Biochemist: The site features a helix lysine held between two acidic side chains of an antibody Fv. What are the molecules?

Structural biologist: The target is bacterial small redox-active disulfide protein 2. All structures and binding effects here are computed, with no binder made or tested.

Target: MKKIQILGTGCAKCQKLAENTKQAADSLGLTYELEKITDINQIMSFGVMTTPGLAVDGKVLVTGKVPSVIDIEKMIG

Starting Fv: VH: EVQLVESGGGLVQPGGSLRLSCAASGFTISDYEMHWVRQAPGKGLEWVAYIDIELELTSYADSVKGRFTISADTSKNTAYLQMNSLRAEDTAVYYCARGDEALDDALDYWGQGTLVTVSS VL: DIQMTQSPSSLSASVGDRVTITCRASQSVIRLLAWYQQKPGKAPKLLIYSATSLQSGVPSRFSGSRSGTDFTLTISSLQPEDFATYYCQQLLDDPYTFGQGTKVEIK

The two are predicted to dock like this:
Amino acid sequence: MKKIQILGTGCAKCQKLAENTKQAADSLGLTYELEKITDINQIMSFGVMTTPGLAVDGKVLVTGKVPSVIDIEKMIG
Amino acid sequence: EVQLVESGGGLVQPGGSLRLSCAASGFTISDYEMHWVRQAPGKGLEWVAYIDIELELTSYADSVKGRFTISADTSKNTAYLQMNSLRAEDTAVYYCARGDEALDDALDYWGQGTLVTVSS
Amino acid sequence: DIQMTQSPSSLSASVGDRVTITCRASQSVIRLLAWYQQKPGKAPKLLIYSATSLQSGVPSRFSGSRSGTDFTLTISSLQPEDFATYYCQQLLDDPYTFGQGTKVEIK
Repeated sequence: MKKIQILGTGCAKCQKLAENTKQAADSLGLTYELEKITDINQIMSFGVMTTPGLAVDGKVLVTGKVPSVIDIEKMIG
Repeated sequence: EVQLVESGGGLVQPGGSLRLSCAASGFTISDYEMHWVRQAPGKGLEWVAYIDIELELTSYADSVKGRFTISADTSKNTAYLQMNSLRAEDTAVYYCARGDEALDDALDYWGQGTLVTVSS
Repeated sequence: DIQMTQSPSSLSASVGDRVTITCRASQSVIRLLAWYQQKPGKAPKLLIYSATSLQSGVPSRFSGSRSGTDFTLTISSLQPEDFATYYCQQLLDDPYTFGQGTKVEIK
């Protein structure tokens, strides 16, 4: 099971990243748990300088953008 | 050369409607965020809304939510702000501006603005 | 909503002076802070993005810095064309709020 973290305070882009990531994970048939990390101190503890961010099992894969569903599939597959 | 040209401002009565246009040249609007920012006479800047065409995403300030709609027509390379149920406090110069992802979405180019006056 | 509080609201200065304007965010915005200059009757112009990065075409006398939630715009030697109103804007979370502005006037 993969733990997917969406790093963001709840902004519109943060929500879009979560939606695209769910679609990517579901398309790949992954077993996953998606958590939205909205506390700014927790977000910063991932070492990110921008939001939104996408992390899997604590490893940051992208920050500061919302990739397409297809690109996220490549990142988490 | 990047340019943004607003149009559609004017005098309108309270409760009325108006559509602003922001014609872009020198770049493709679907590659950027397009923002509306307003400034009441003698006052500071107030963020109103943005659209990200590629992400199919819009967002609005609470003061305009439900009354204003931001949209875009990529074939005309133009963004729009439909303003309904206008109030006196909506009186302002309305600027469109481009947000650049490479600049962490800072607004790097602005139009010269169009004046909207809401008065009986 | 994230509040941006600028200080001072206005200041008077002479050509050649070092000018410092401060913007405080009500919560951390990381580096997602921009500075704009606006002259009367004109659109704002981007000066600084990402708290410290100088926009292309902006004179090097302008600089930005960050300490926690406090952000500073500095003009090292004020020029006649720098008399304007300056705004900060946070870009962490919508609504993307501006500070109330700082007017820099001729002494």

H: and L: mark the heavy and light chains, each numbered sequentially; target residues have no prefix. That lysine is K13, salt-bridged to H:E33 and H:D105.

Biochemist: The first trial is H:S59L, in CDR-H2, where serine grazes A12. What happens?

Structural biologist: Predicted binding is weaker. Leucine settles against A12, but L:D94 loses its hydrogen bond to that residue's backbone, perhaps a poor trade.

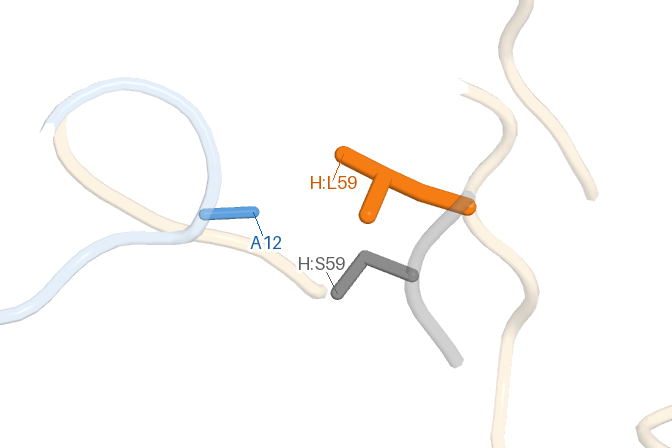
H:S59L beside A12, with the old side chain gray, the new one orange and the target blue. The close-ups each come from a single predicted structure, whose polar contacts are dashed; the text goes by what most predictions agree on, which may be fewer bonds.

Biochemist: What about L:L92Y? This CDR-L3 leucine rests against T51.

Structural biologist: The swap is expected to hurt badly. No reliable binding arrangement emerges, so I can only suspect that the ring fits poorly.

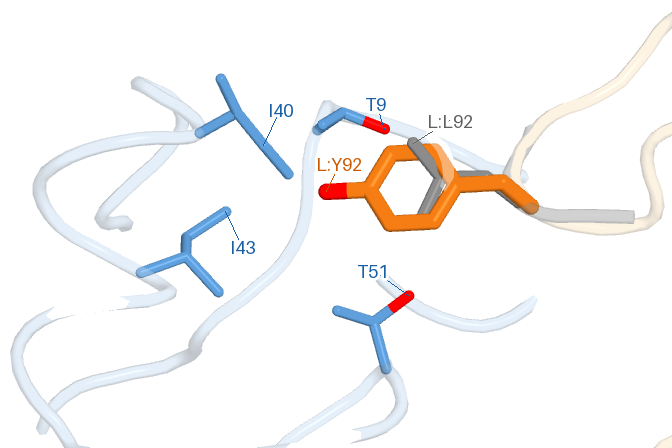
L:L92Y laid onto the earlier design's pose, near T9, I40, I43 and T51.

Biochemist: In CDR-L1, isoleucine contacts I40 and M49. How does L:I30L fare?

Structural biologist: The modelled interface improves, making this the baseline. Leucine keeps both contacts and adds M44 and T50, while L:R31 gains a backbone-to-backbone hydrogen bond with M49. Moving the branch outward probably suits this largely hydrophobic patch.

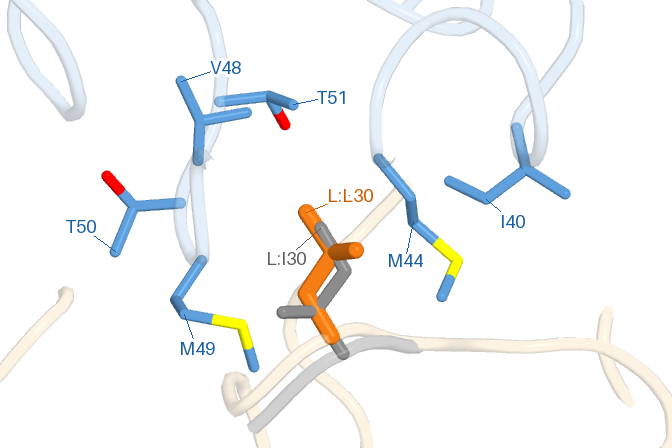
L:I30L among I40, M44, V48, M49, T50 and T51.

Biochemist: And L:L92Y on this baseline, where leucine only brushes T9, C11, I40 and T51?

Structural biologist: Predicted binding is much weaker. Tyrosine lies against T9 and T51, but the hydrogen bonds from L:R31 to M49 and from L:D93 to the C11 backbone disappear. Its bulk may displace its neighbours.

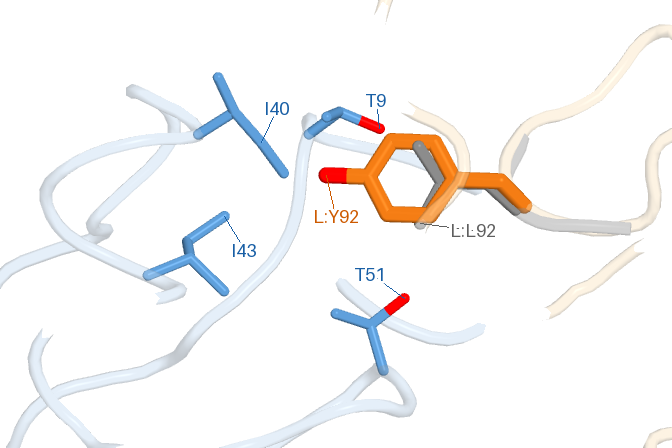
L:L92Y near T9, I40, I43 and T51.

Biochemist: Does L:L92F, replacing the same lightly touching leucine, behave differently?

Structural biologist: It is predicted to diminish binding too, though less severely. Phenylalanine meets T9, I40 and T51, yet L:D93 again loses its bond to C11. Either ring seems disruptive, and tyrosine's hydroxyl may add to the cost.

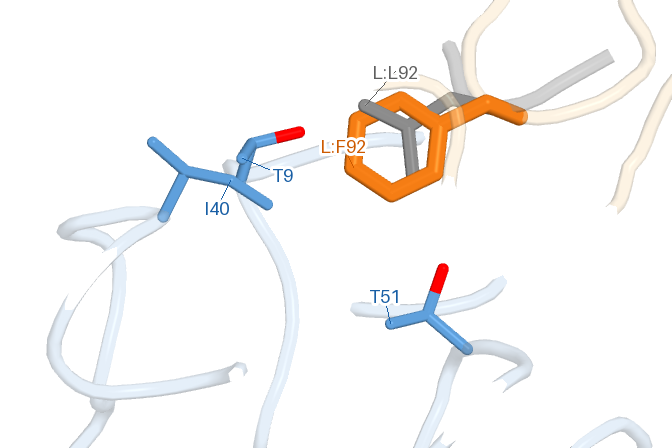
L:L92F beside T9, I40 and T51.

Biochemist: Next is L:R31N. Arginine lies along M49 and T50, with that backbone bond to M49.

Structural biologist: That is predicted to destabilize the complex. Asparagine retains only packing against M49, and L:D93 loses its hydrogen bond to T9, although H:E101 gains contact with K65. Arginine's long stem may help seat the loop.

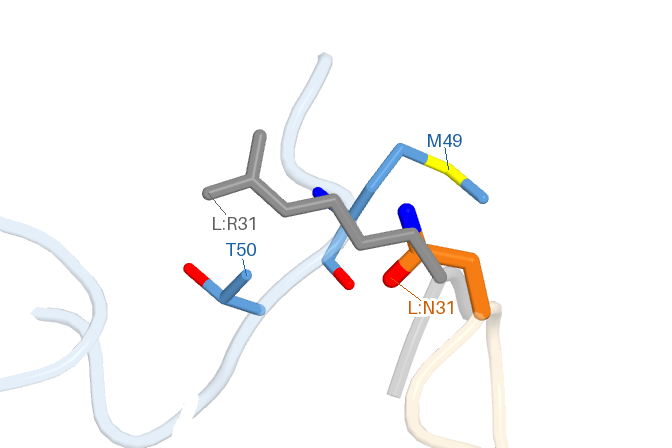
L:R31N next to M49 and T50.

Biochemist: Back in CDR-H2, leucine covers A12, K13 and K16. What does H:L57Q do?

Structural biologist: The modelled interface deteriorates sharply. Glutamine keeps A12 and K16 but lets go of K13, and added contacts at H:E101 and L:L92 don't compensate. Alanine and the lysine stems likely favor a nonpolar partner.

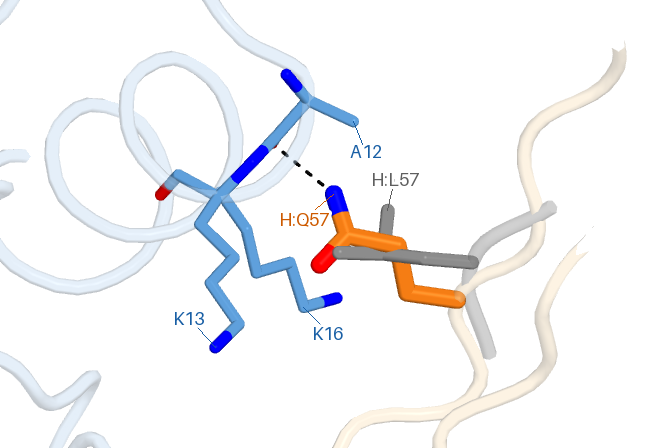
H:L57Q facing A12, K13 and K16.

Biochemist: And nearby H:L55P, where leucine leans on V66?

Structural biologist: Weaker binding is predicted. Proline touches K16 and V66, and H:E101 reaches K65, but the L:R31 backbone bond to M49 goes. A changed shape here may shift how the whole Fv sits.

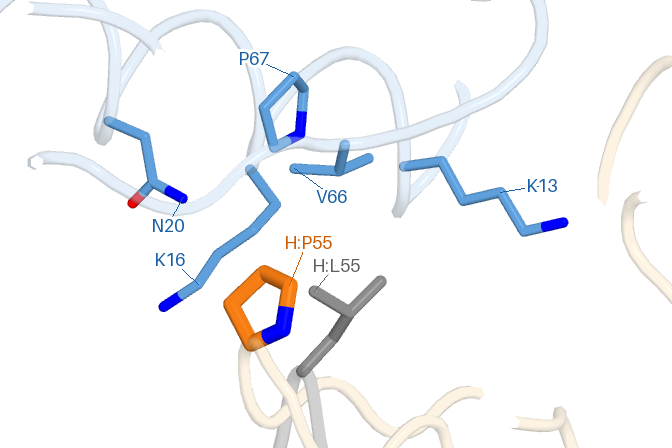
H:L55P with K13, K16, N20, V66 and P67.

Biochemist: The CDR-L3 aspartate replaced in L:D94Y makes only glancing contact with C11 and A12. What follows?

Structural biologist: It is expected to hurt greatly. The prediction finds no dependable pose, so there are no contacts to interpret. Added bulk or lost charge could be responsible.

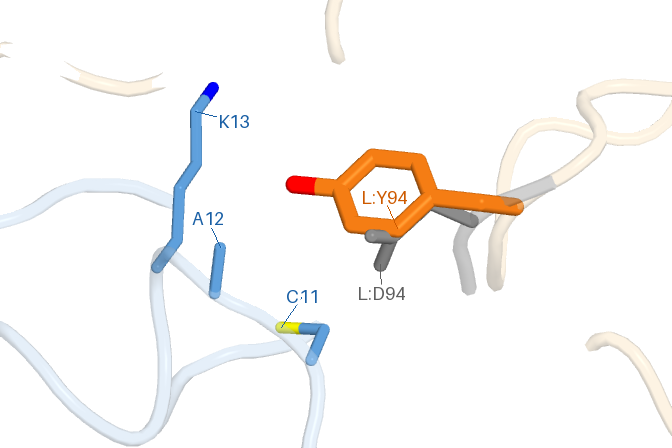
L:D94Y near C11, A12 and K13.

Biochemist: H:D105N removes the charge from a CDR-H3 residue salt-bridged to K13. What is the effect?

Structural biologist: Predicted binding is essentially unchanged, and the baseline stays. Asparagine hardly reaches K13, but H:D52 forms a salt bridge to it, plausibly filling the role. H:E101 also picks up K65.

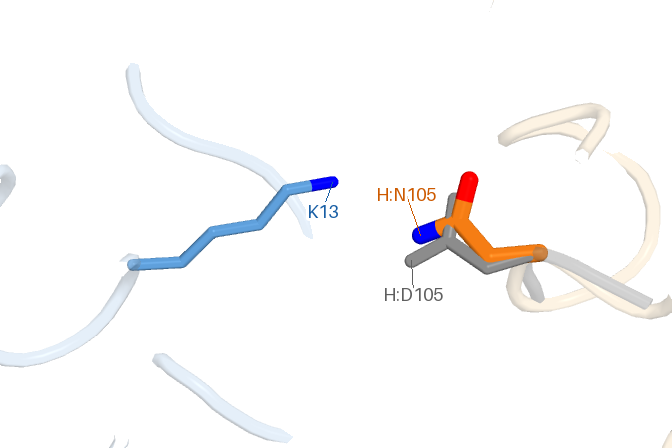
H:D105N beside K13.

Biochemist: What about L:D94F, at the aspartate that skims C11 and A12?

Structural biologist: The complex is predicted to be strongly destabilized. Phenylalanine merely grazes A12, and although H:E101 gains K65, L:D93 loses its hydrogen bonds to both T9 and C11. An aromatic ring here seems to unsettle the adjacent polar contacts.

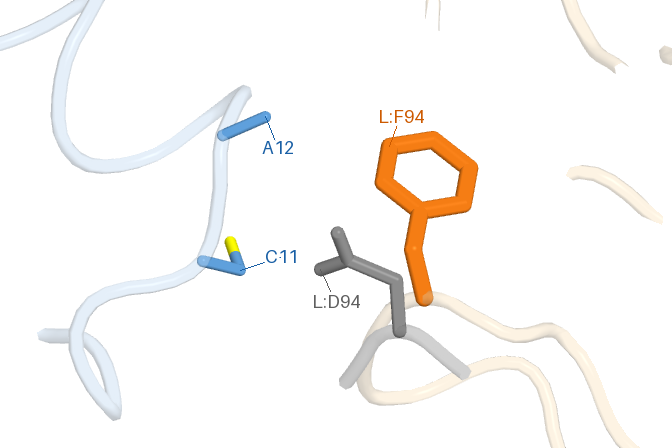
L:D94F near C11 and A12.

Biochemist: L:L33F changes a CDR-L1 leucine with no consistent target contact. Does it matter?

Structural biologist: It is predicted to boost binding and joins L:I30L in the baseline. Phenylalanine makes no consistent contact either, and L:S28 loses touch with I40, so the contacts don't explain the gain. It might adjust the loop from within.

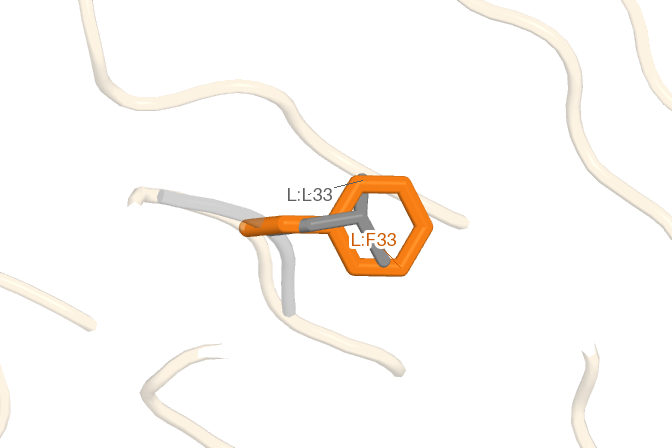
L:L33F, with no target residue close enough to draw.

Biochemist: Then L:D93V. Aspartate sits against C11 and hydrogen-bonds to its backbone and to T9.

Structural biologist: Here the modelled interface deteriorates greatly. Valine still touches C11, but its side chain cannot hydrogen-bond, and both bonds vanish, probably the main cost. Contact with I40 also passes from L:L92 to L:S28.

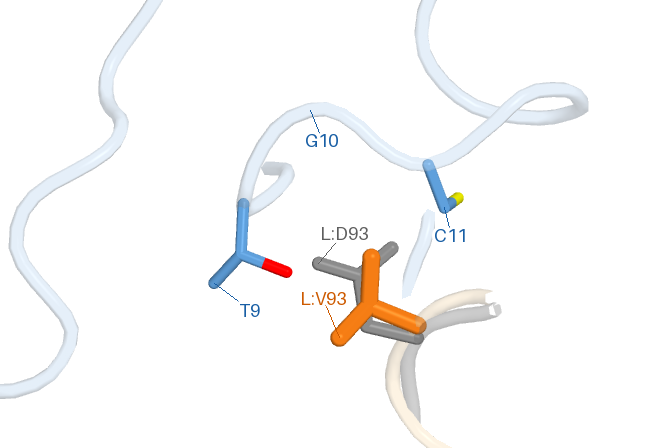
L:D93V beside T9, G10 and C11.

Biochemist: How does H:L55F do, replacing the leucine against V66?

Structural biologist: Binding is predicted to be far weaker. Like proline, phenylalanine contacts both K16 and V66, so the contacts offer little explanation. Leucine's shape may simply fit better than either ring.

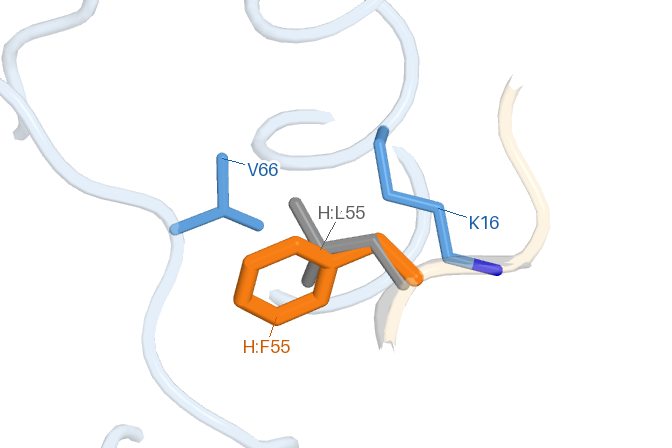
H:L55F near K16 and V66.

Biochemist: And L:D94E? In the current baseline, aspartate hydrogen-bonds to the A12 backbone.

Structural biologist: This swap is expected to help, and it is kept. Glutamate preserves that bond and adds packing against C11. Its extra methylene likely supplies reach while retaining the carboxylate that both aromatics lacked.

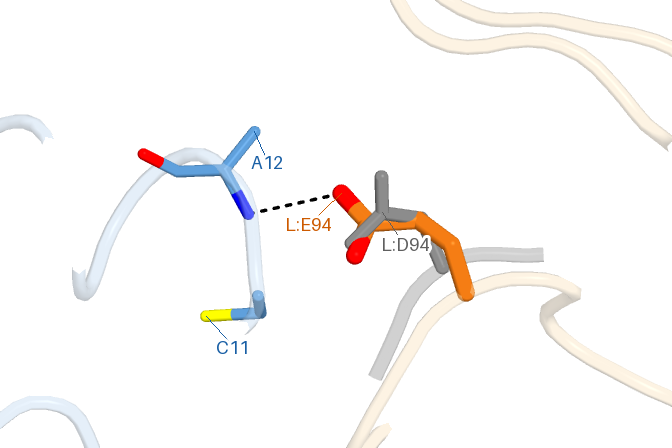
L:D94E beside C11 and A12.

Biochemist: Which design comes out best overall?

Structural biologist: The one combining L:I30L, L:L33F and L:D94E. Its predicted binding is much stronger than at the start, and its interface is modelled with confidence.

Final Fv: VH: EVQLVESGGGLVQPGGSLRLSCAASGFTISDYEMHWVRQAPGKGLEWVAYIDIELELTSYADSVKGRFTISADTSKNTAYLQMNSLRAEDTAVYYCARGDEALDDALDYWGQGTLVTVSS VL: DIQMTQSPSSLSASVGDRVTITCRASQSVLRLFAWYQQKPGKAPKLLIYSATSLQSGVPSRFSGSRSGTDFTLTISSLQPEDFATYYCQQLLDEPYTFGQGTKVEIK

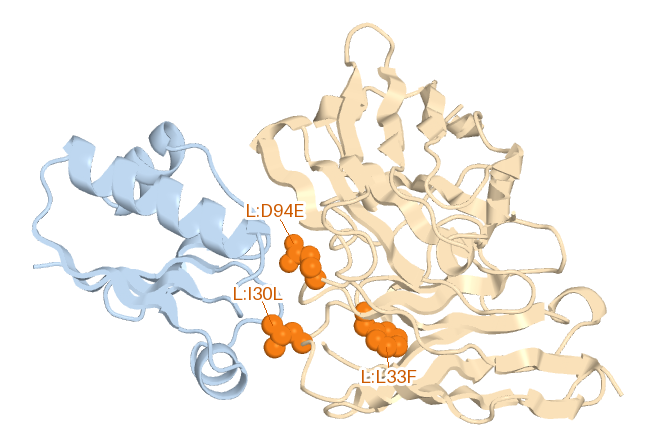
The final complex, with the target pale blue, the binder pale orange and changed side chains as orange spheres.

Biochemist: So what does this target want from a binder?

Structural biologist: The predictions favor carboxylates facing the T9 to A12 stretch, with aspartate at L:93 and glutamate at L:94. They favor leucine at L:30 against I40, M44, M49 and T50, arginine at L:31 along M49, and phenylalanine at L:33, outside the contact surface. Leucines at H:55 and H:57 cover V66 and the helix bearing K13. That lysine pairs with H:E33 and H:D105, though the latter's charge appears dispensable.

They disfavor aromatics at L:92, L:94 and H:55, proline at H:55, glutamine at H:57, leucine at H:59, asparagine at L:31 and valine at L:93. Extra packing seldom seems to pay when it costs a hydrogen bond.